User: An arginine followed by two glutamates sits in a loop at this site on the flavodoxin/nitric oxide synthase from Thermaceae. What does such a surface want from a 68-residue minibinder?

The target sequence: MTDKPILIAYATRTGTTREIAEALGAGMARRRAQVEVKRMEDVDDLGRYVAAILGSAVREEMWLPEAIEFVRRHQEELRKIPVFYYVVSMTLANDTPQRAQEVLGYLRPVRALVEPVDIGLFAGALDKGKLSPVIRLMLTKKGFPEGDWRDWDAVRAWGERVWQLLRQEEMSGF

The starting binder: MSRREFKRRLFEDEKDEYRPYLTEEYFDLAEDLFEELLDIESIFTLEEFEELIEEMFEEVYEMYERSR

The two are predicted to dock like this:
């Protein structure tokens, strides 16, 4: 790998997307890659990175607006390096091929801006303790369970796949 | 109509039913709660989401009544 770091940047509302970014970053660090894990709003210069892994939660069947805007603002720089997307959606709590296709469709706006090398699709979590007291009460009254549907083995496997694809990119001279 | 527009409309329709009963402070609270529901909306059917909007306003109204 070059001496430029890999960027992992995320947009999140409840933290589940950040936690996946941190796990991906830890995997890259174990492989002795230089990696920076940041909120998208904290990224100001993409010229210093060799690759970007960009992740967002889903709202209203799309990436978060701030994540789409991040890609739009930086699309010229992002087109110069390998880019990977991941999406975190509770739609995948019941993981079926139909649900995966729905979640893949949520990426259409950002893919129109910058086409990624690969895409990771991950379920999220519902931790009622992270919700406001009113929402927590409502969900409890209605019998909605909390849970964590994230498949950490799948996250690690995708991180490995990203690493292998980056090594292929380096060897091929893209 | 997009799903966002439809869900906003559900919120606005319920808000209109409560307009004679709540102050601006409590409508601001309802808006914040609605935004929080949108962050986790994907686990709900549309029917479940509509029920949650109704319950949300009932809870906000009870808070208002308790504060009077």
């Amino acid at each position: 790998m070059t001496d430029k770091p890999i960027l992992i940047a995320y947009a999140t509302r409840t933290g589940t997307t950040r936690e996946i970014a941190e796990a991906l970053g830890a995997g890259m660090a174990r492989r002795r890659a230089q990696v920076e894990v940041k909120r998208m709003e904290d990224v100001d210069d993409l010229g210093r990175y060799v690759a970007a892994i960009l992740g967002s939660a889903v709202r209203e069947e799309m990436w978060l607006p701030e994540a789409i805007e991040f890609v739009r603002r930086h699309q010229e720089e992002l087109r110069k390096i390998p880019v990977f997307y991941y999406v975190v959606s509770m739609t995948l709590a019941n993981d079926t091929p139909q649900r995966a296709q729905e979640v893949l469709g949520y990426l259409r706006p950002v893919r129109a801006l910058v086409e990624p090398v690969d895409i990771g699709l991950f379920a999220g979590a519902l931790d009622k303790g992270k919700l406001s007291p009113v929402i927590r009460l409502m969900l409890t009254k209605k019998g909605f369970p909390e849970g964590d549907w994230r498949d950490w083995d799948a996250v690690r496997a995708w991180g490995e796949r990203v690493w292998q694809l980056l090594r292929q990119e380096e060897m091929s001279g893209f | 109509m997009s799903r966002r527009e439809f869900k906003r409309r559900l919120f606005e329709d319920e808000k209109d039913e409560y307009r004679p009963y709540l102050t601006e402070e409590y409508f601001d609270l309802a808006e914040d709660l609605f935004e929080e529901l949108l962050d986790i909306e994907s686990i709900f059917t549309l029917e479940e989401f509509e029920e949650l909007i109704e319950e949300m306003f009932e809870e906000v109204y009870e808070m208002y009544e308790r504060s009077r």

Expert: Binder helices 1 and 2 meet that loop, target R59, E60 and E61, while helix 3 lies against the target helix carrying M138. All structures and outcomes here are computed, not measured, so real binding may differ.

User: Binder E51, in helix 3, forms a salt bridge with target K142. What does E51→D do?

Expert: The modelled interface is about as good as before, so the start remains the running best. The shorter aspartate hardly reaches target K142, suggesting that this bridge matters little.

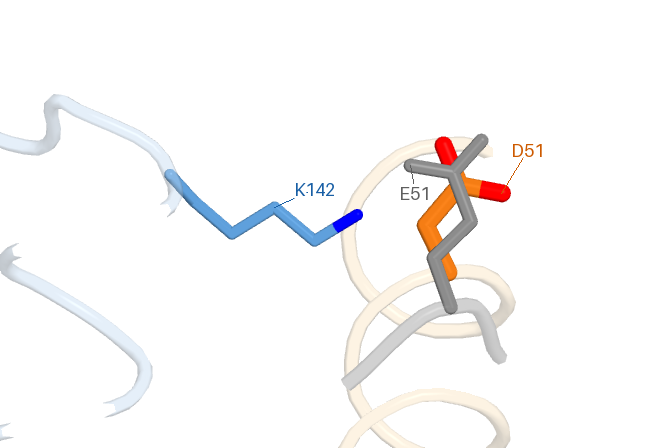
E51→D beside target K142, with the old side chain gray, the new one orange and target residues blue. Each close-up shows one of several predicted models, with close polar atoms joined by dashes; the text follows the consensus of the predictions, so the two can differ.

User: In helix 2, binder E41 hydrogen-bonds to the backbone of target E60. How does E41→D fare?

Expert: It is predicted to impair binding and is dropped. The hydrogen bond disappears, probably for lack of reach, and new contacts elsewhere with target L131 and T91 do not compensate.

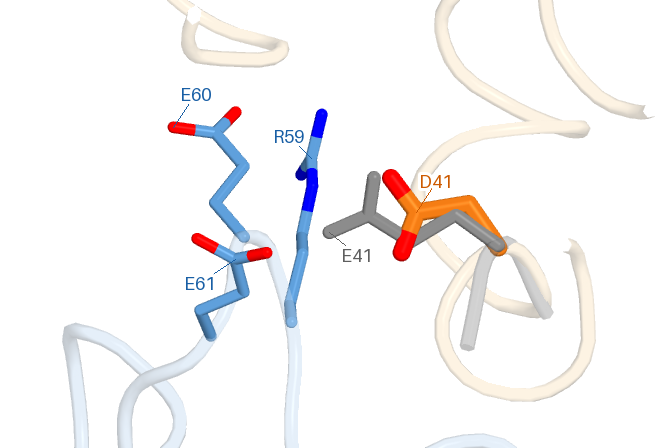
E41→D with target R59, E60 and E61.

User: And E55→Q? This helix 3 glutamate touches target M138 and pairs with K141.

Expert: Expected affinity holds steady, and the running best stands. Glutamine keeps target M138 and trades the K141 bridge for contact with K142, so the charge seems dispensable.

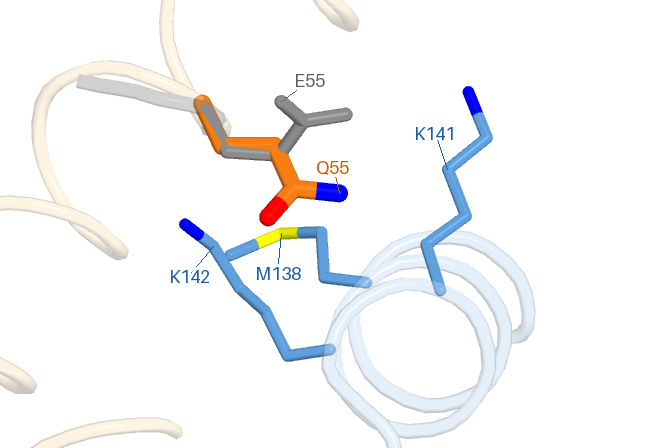
E55→Q with target M138, K141 and K142.

User: Binder I43, in helix 2, rests against target M90. What about I43→M?

Expert: Predicted binding is essentially unchanged, so isoleucine stays. Methionine touches target L126 as well as M90, without evident benefit.

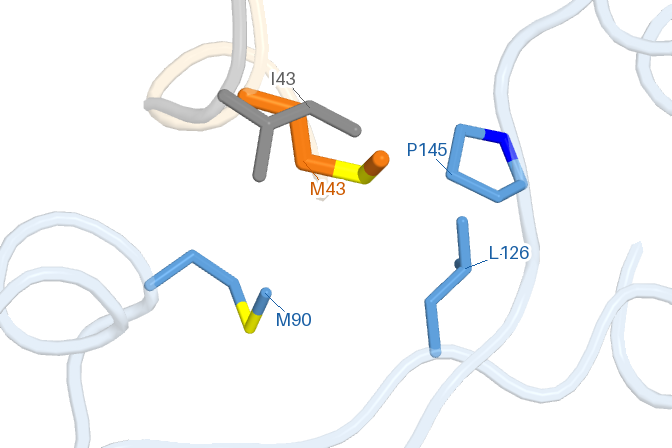
I43→M with target M90, L126 and P145.

User: Binder D39, also in helix 2, bridges target R13 and R59. What happens with D39→E?

Expert: The modelled interface deteriorates, and the candidate is set aside. Glutamate finds no stable partner, while binder E35 loses its salt bridge and binder E41 its hydrogen bond. With the charge unchanged, the extra length is the likely problem.

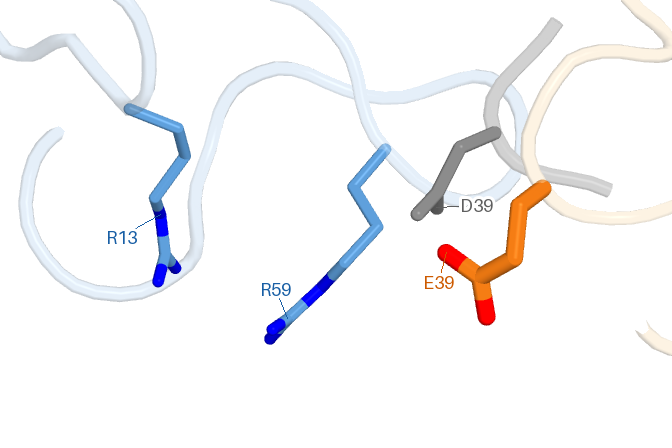
D39→E with target R13 and R59.

User: In helix 1, binder R4 forms a salt bridge with target E60. What comes of R4→S?

Expert: This substitution is expected to enhance affinity, giving a new running best. Serine still touches target E60 but loses the bridge, so the contacts do not explain the gain.

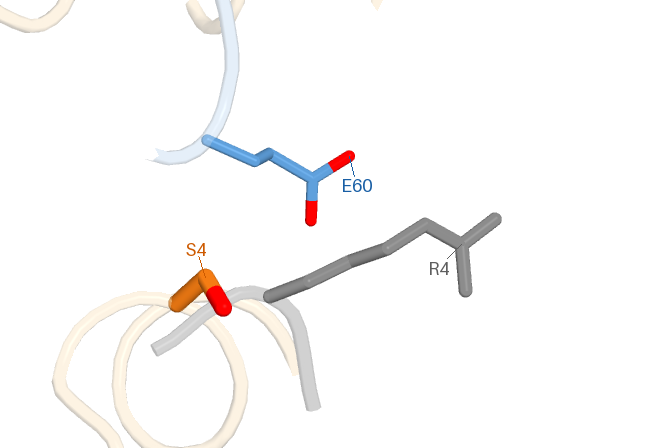
R4→S with target E60.

User: How about K7→R + I43→M + E55→L? Binder K7, in helix 1, has no lasting contact, I43 now touches target M90 and L126, and binder E55 meets target M138 and K141.

Expert: The modelled interface improves, and all three are carried forward. Binder R7 bridges target E60 and E61, binder M43 keeps the same partners, and binder L55 lies against target M138, K141 and K142. Arginine plausibly suits the acidic pair, and leucine the methionine and lysine stems, but this candidate cannot apportion the credit.

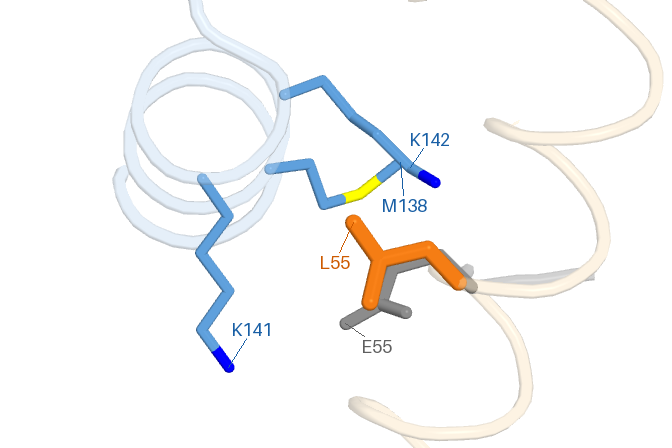
E55→L with target M138, K141 and K142.

User: What if R7→K alone reverts the residue bridging target E60 and E61?

Expert: Reverting is predicted to impair binding, so arginine stays. Lysine holds neither bridge, which suggests that arginine's broad guanidinium group contributes something that charge alone does not.

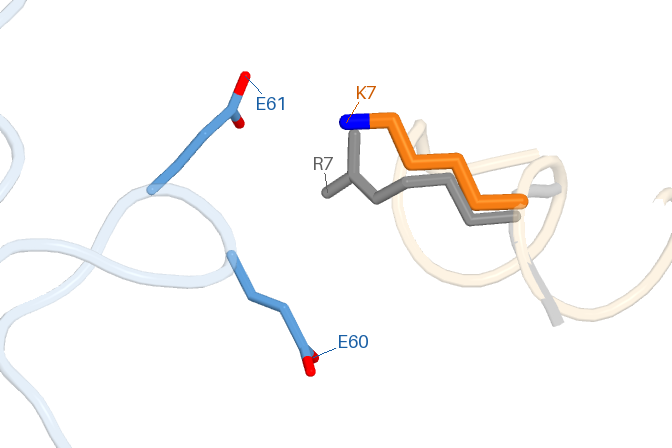
R7→K with target E60 and E61.

User: Consider D39→S + E51→R + M56→R. Binder D39 pairs with target R13 and R59, binder E51 with target K142, and binder M56, in helix 3, touches target M138.

Expert: Together they are expected to reduce affinity sharply, and none is kept. The binder can no longer be placed reliably, so there are no contacts to interpret. Removing an acid and adding arginines near basic target residues may be responsible, though no single substitution can be blamed.

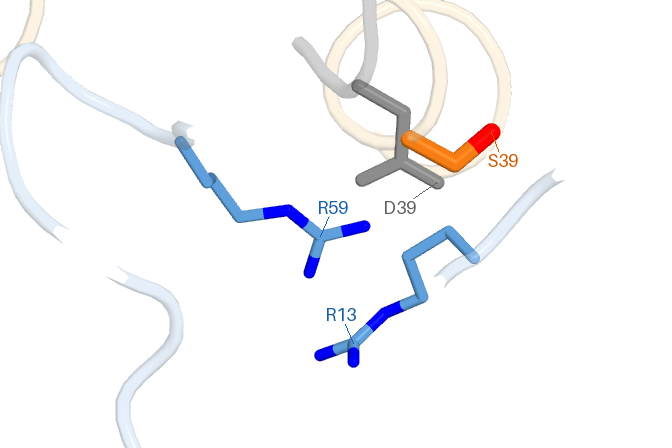
D39→S with target R13 and R59.

User: Binder S42, in helix 2, only grazes target S89, M90 and T91. What does S42→D give?

Expert: It is predicted to improve binding and joins the running best. Aspartate nestles against target M90 and hydrogen-bonds to its backbone and to S89. The carboxylate probably reaches donors that serine leaves unused. Elsewhere, binder R8 gains a bridge to target E60, and binder R3 loses one to target E61.

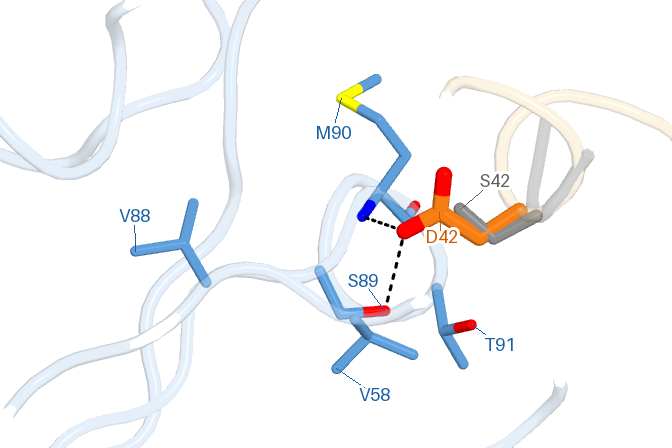
S42→D with target V58, V88, S89, M90 and T91.

User: And E48→Q, where helix 3 leans on target F144?

Expert: No real change in affinity is expected, so glutamate remains. Glutamine also touches target F144, a contact that apparently needs no charge.

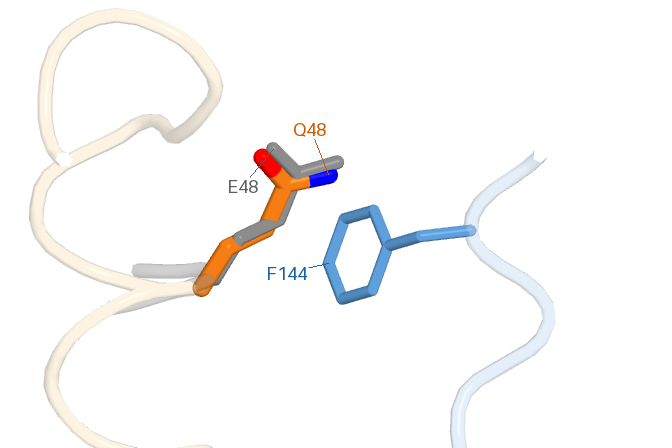
E48→Q with target F144.

User: Binder E41 still bonds to the backbone of target E60, but now lies near the like charge of target E61. How does E41→D do in this setting?

Expert: Again the modelled interface deteriorates, and glutamate is retained. Aspartate keeps the backbone bond this time and escapes the like charge, but binder S4 loses hold of target E60. The shorter side chain may make its bond only by shifting the binder.

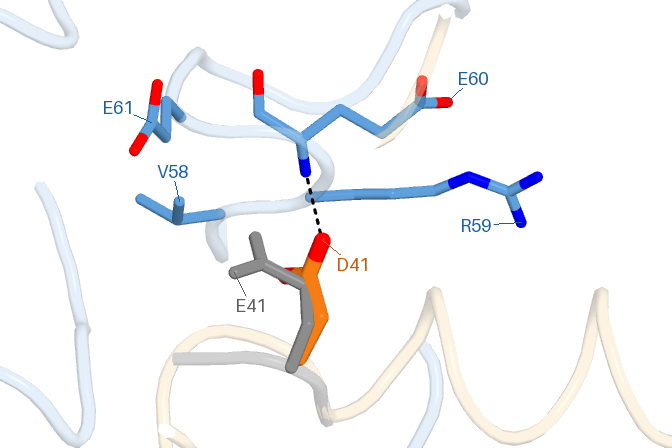
E41→D with target V58, R59, E60 and E61.

User: What about R7→Y + D42→Y + M63→V? Binder R7 currently pairs with target E61, binder D42 bonds to target S89 and M90, and binder M63, in helix 3, brushes target V134.

Expert: This candidate is predicted to impair binding severely and is discarded. Binder Y7 and V63 have no steady partners, while Y42 touches target V58 and M90 without the hydrogen bonds. Losing polar anchors is a plausible cause, though the effects are not separated.

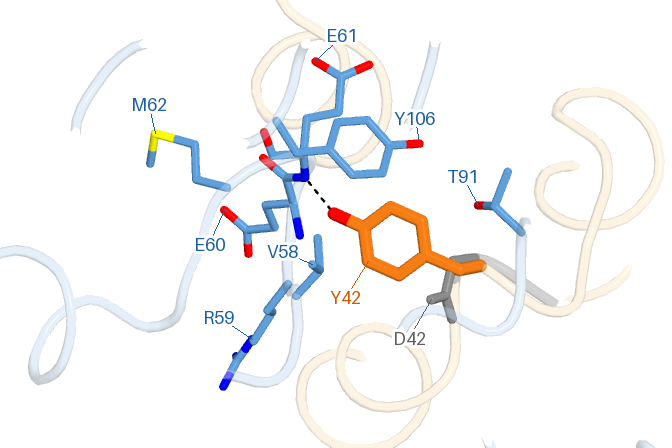
D42→Y with nearby target residues including V58, T91 and Y106.

User: Binder E47, in helix 3, makes no regular contact with the target. What does E47→D change?

Expert: The modelled interface stays level, leaving the running best in place. Aspartate has no partner either, which probably explains the indifference.

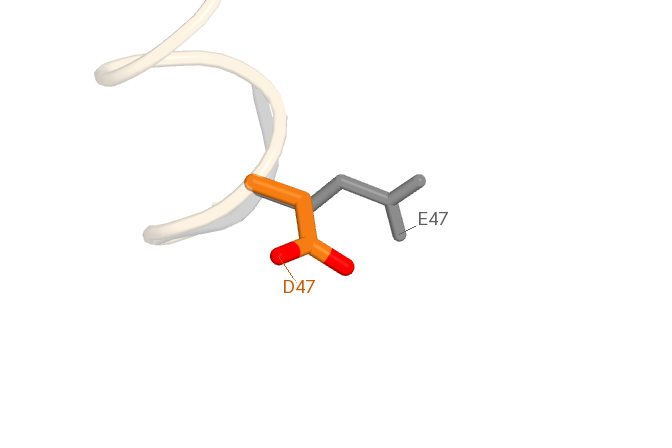
E47→D, with no target residue close enough to draw.

User: And E41→R + D42→E + L55→M? The old residues respectively meet the target's E60 backbone, its S89 and M90, and its M138, K141 and K142.

Expert: The modelled interface deteriorates greatly, so none is adopted. Binder E42 still hydrogen-bonds to the target around M90, and binder M55 keeps leucine's partners. Binder R41, however, loses contact, and binder S4 and R7 lose their bonds to target E60 and E61. Disruption along that loop may be the cause, but no substitution is isolated.

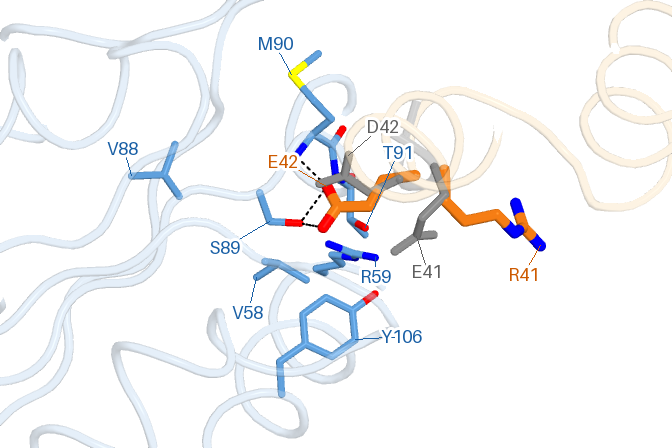
D42→E + E41→R with target residues including R59, S89, M90 and T91.

User: Which design is best overall?

Expert: The one carrying R4→S + K7→R + S42→D + I43→M + E55→L, a combination predicted to improve binding greatly over the start, with a confidently modelled interface.

Its sequence: MSRSEFRRRLFEDEKDEYRPYLTEEYFDLAEDLFEELLDIEDMFTLEEFEELIELMFEEVYEMYERSR

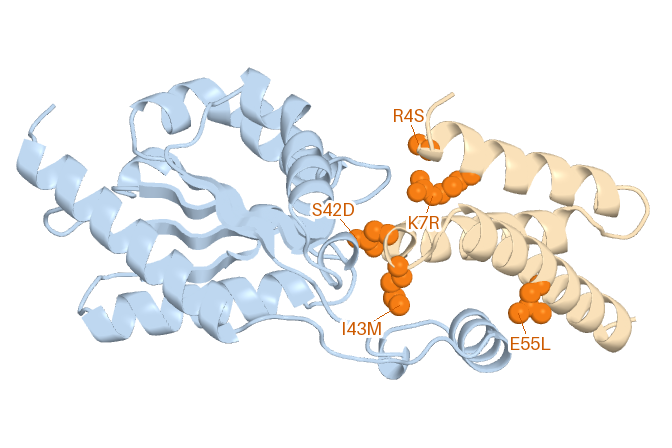
The final complex, with the target pale blue, the binder pale orange and side chains that differ from the start as orange spheres.

User: So what does this target want from a binder?

Expert: The predictions favor well-fitted acids on binder helix 2: aspartate at 39 for target R13 and R59, glutamate at 41 for the target E60 backbone, and aspartate at 42 for target S89 and M90. On helix 1, they favor arginine at 7, facing the target's acidic pair, and serine over arginine at 4. Nonpolar contacts complete the modelled interface, with binder M43 against target M90 and L126, and binder L33, L37, F44, L52, L55 and M56 covering the target from V134 to F144.

Binder positions 47, 48 and 51 tolerate the conservative substitutions tried. The predictions argue against lengthening binder D39, shortening E41 or swapping R7 for lysine, even though each preserves charge, and more strongly against the combinations that remove an acid from 39, 41 or 42.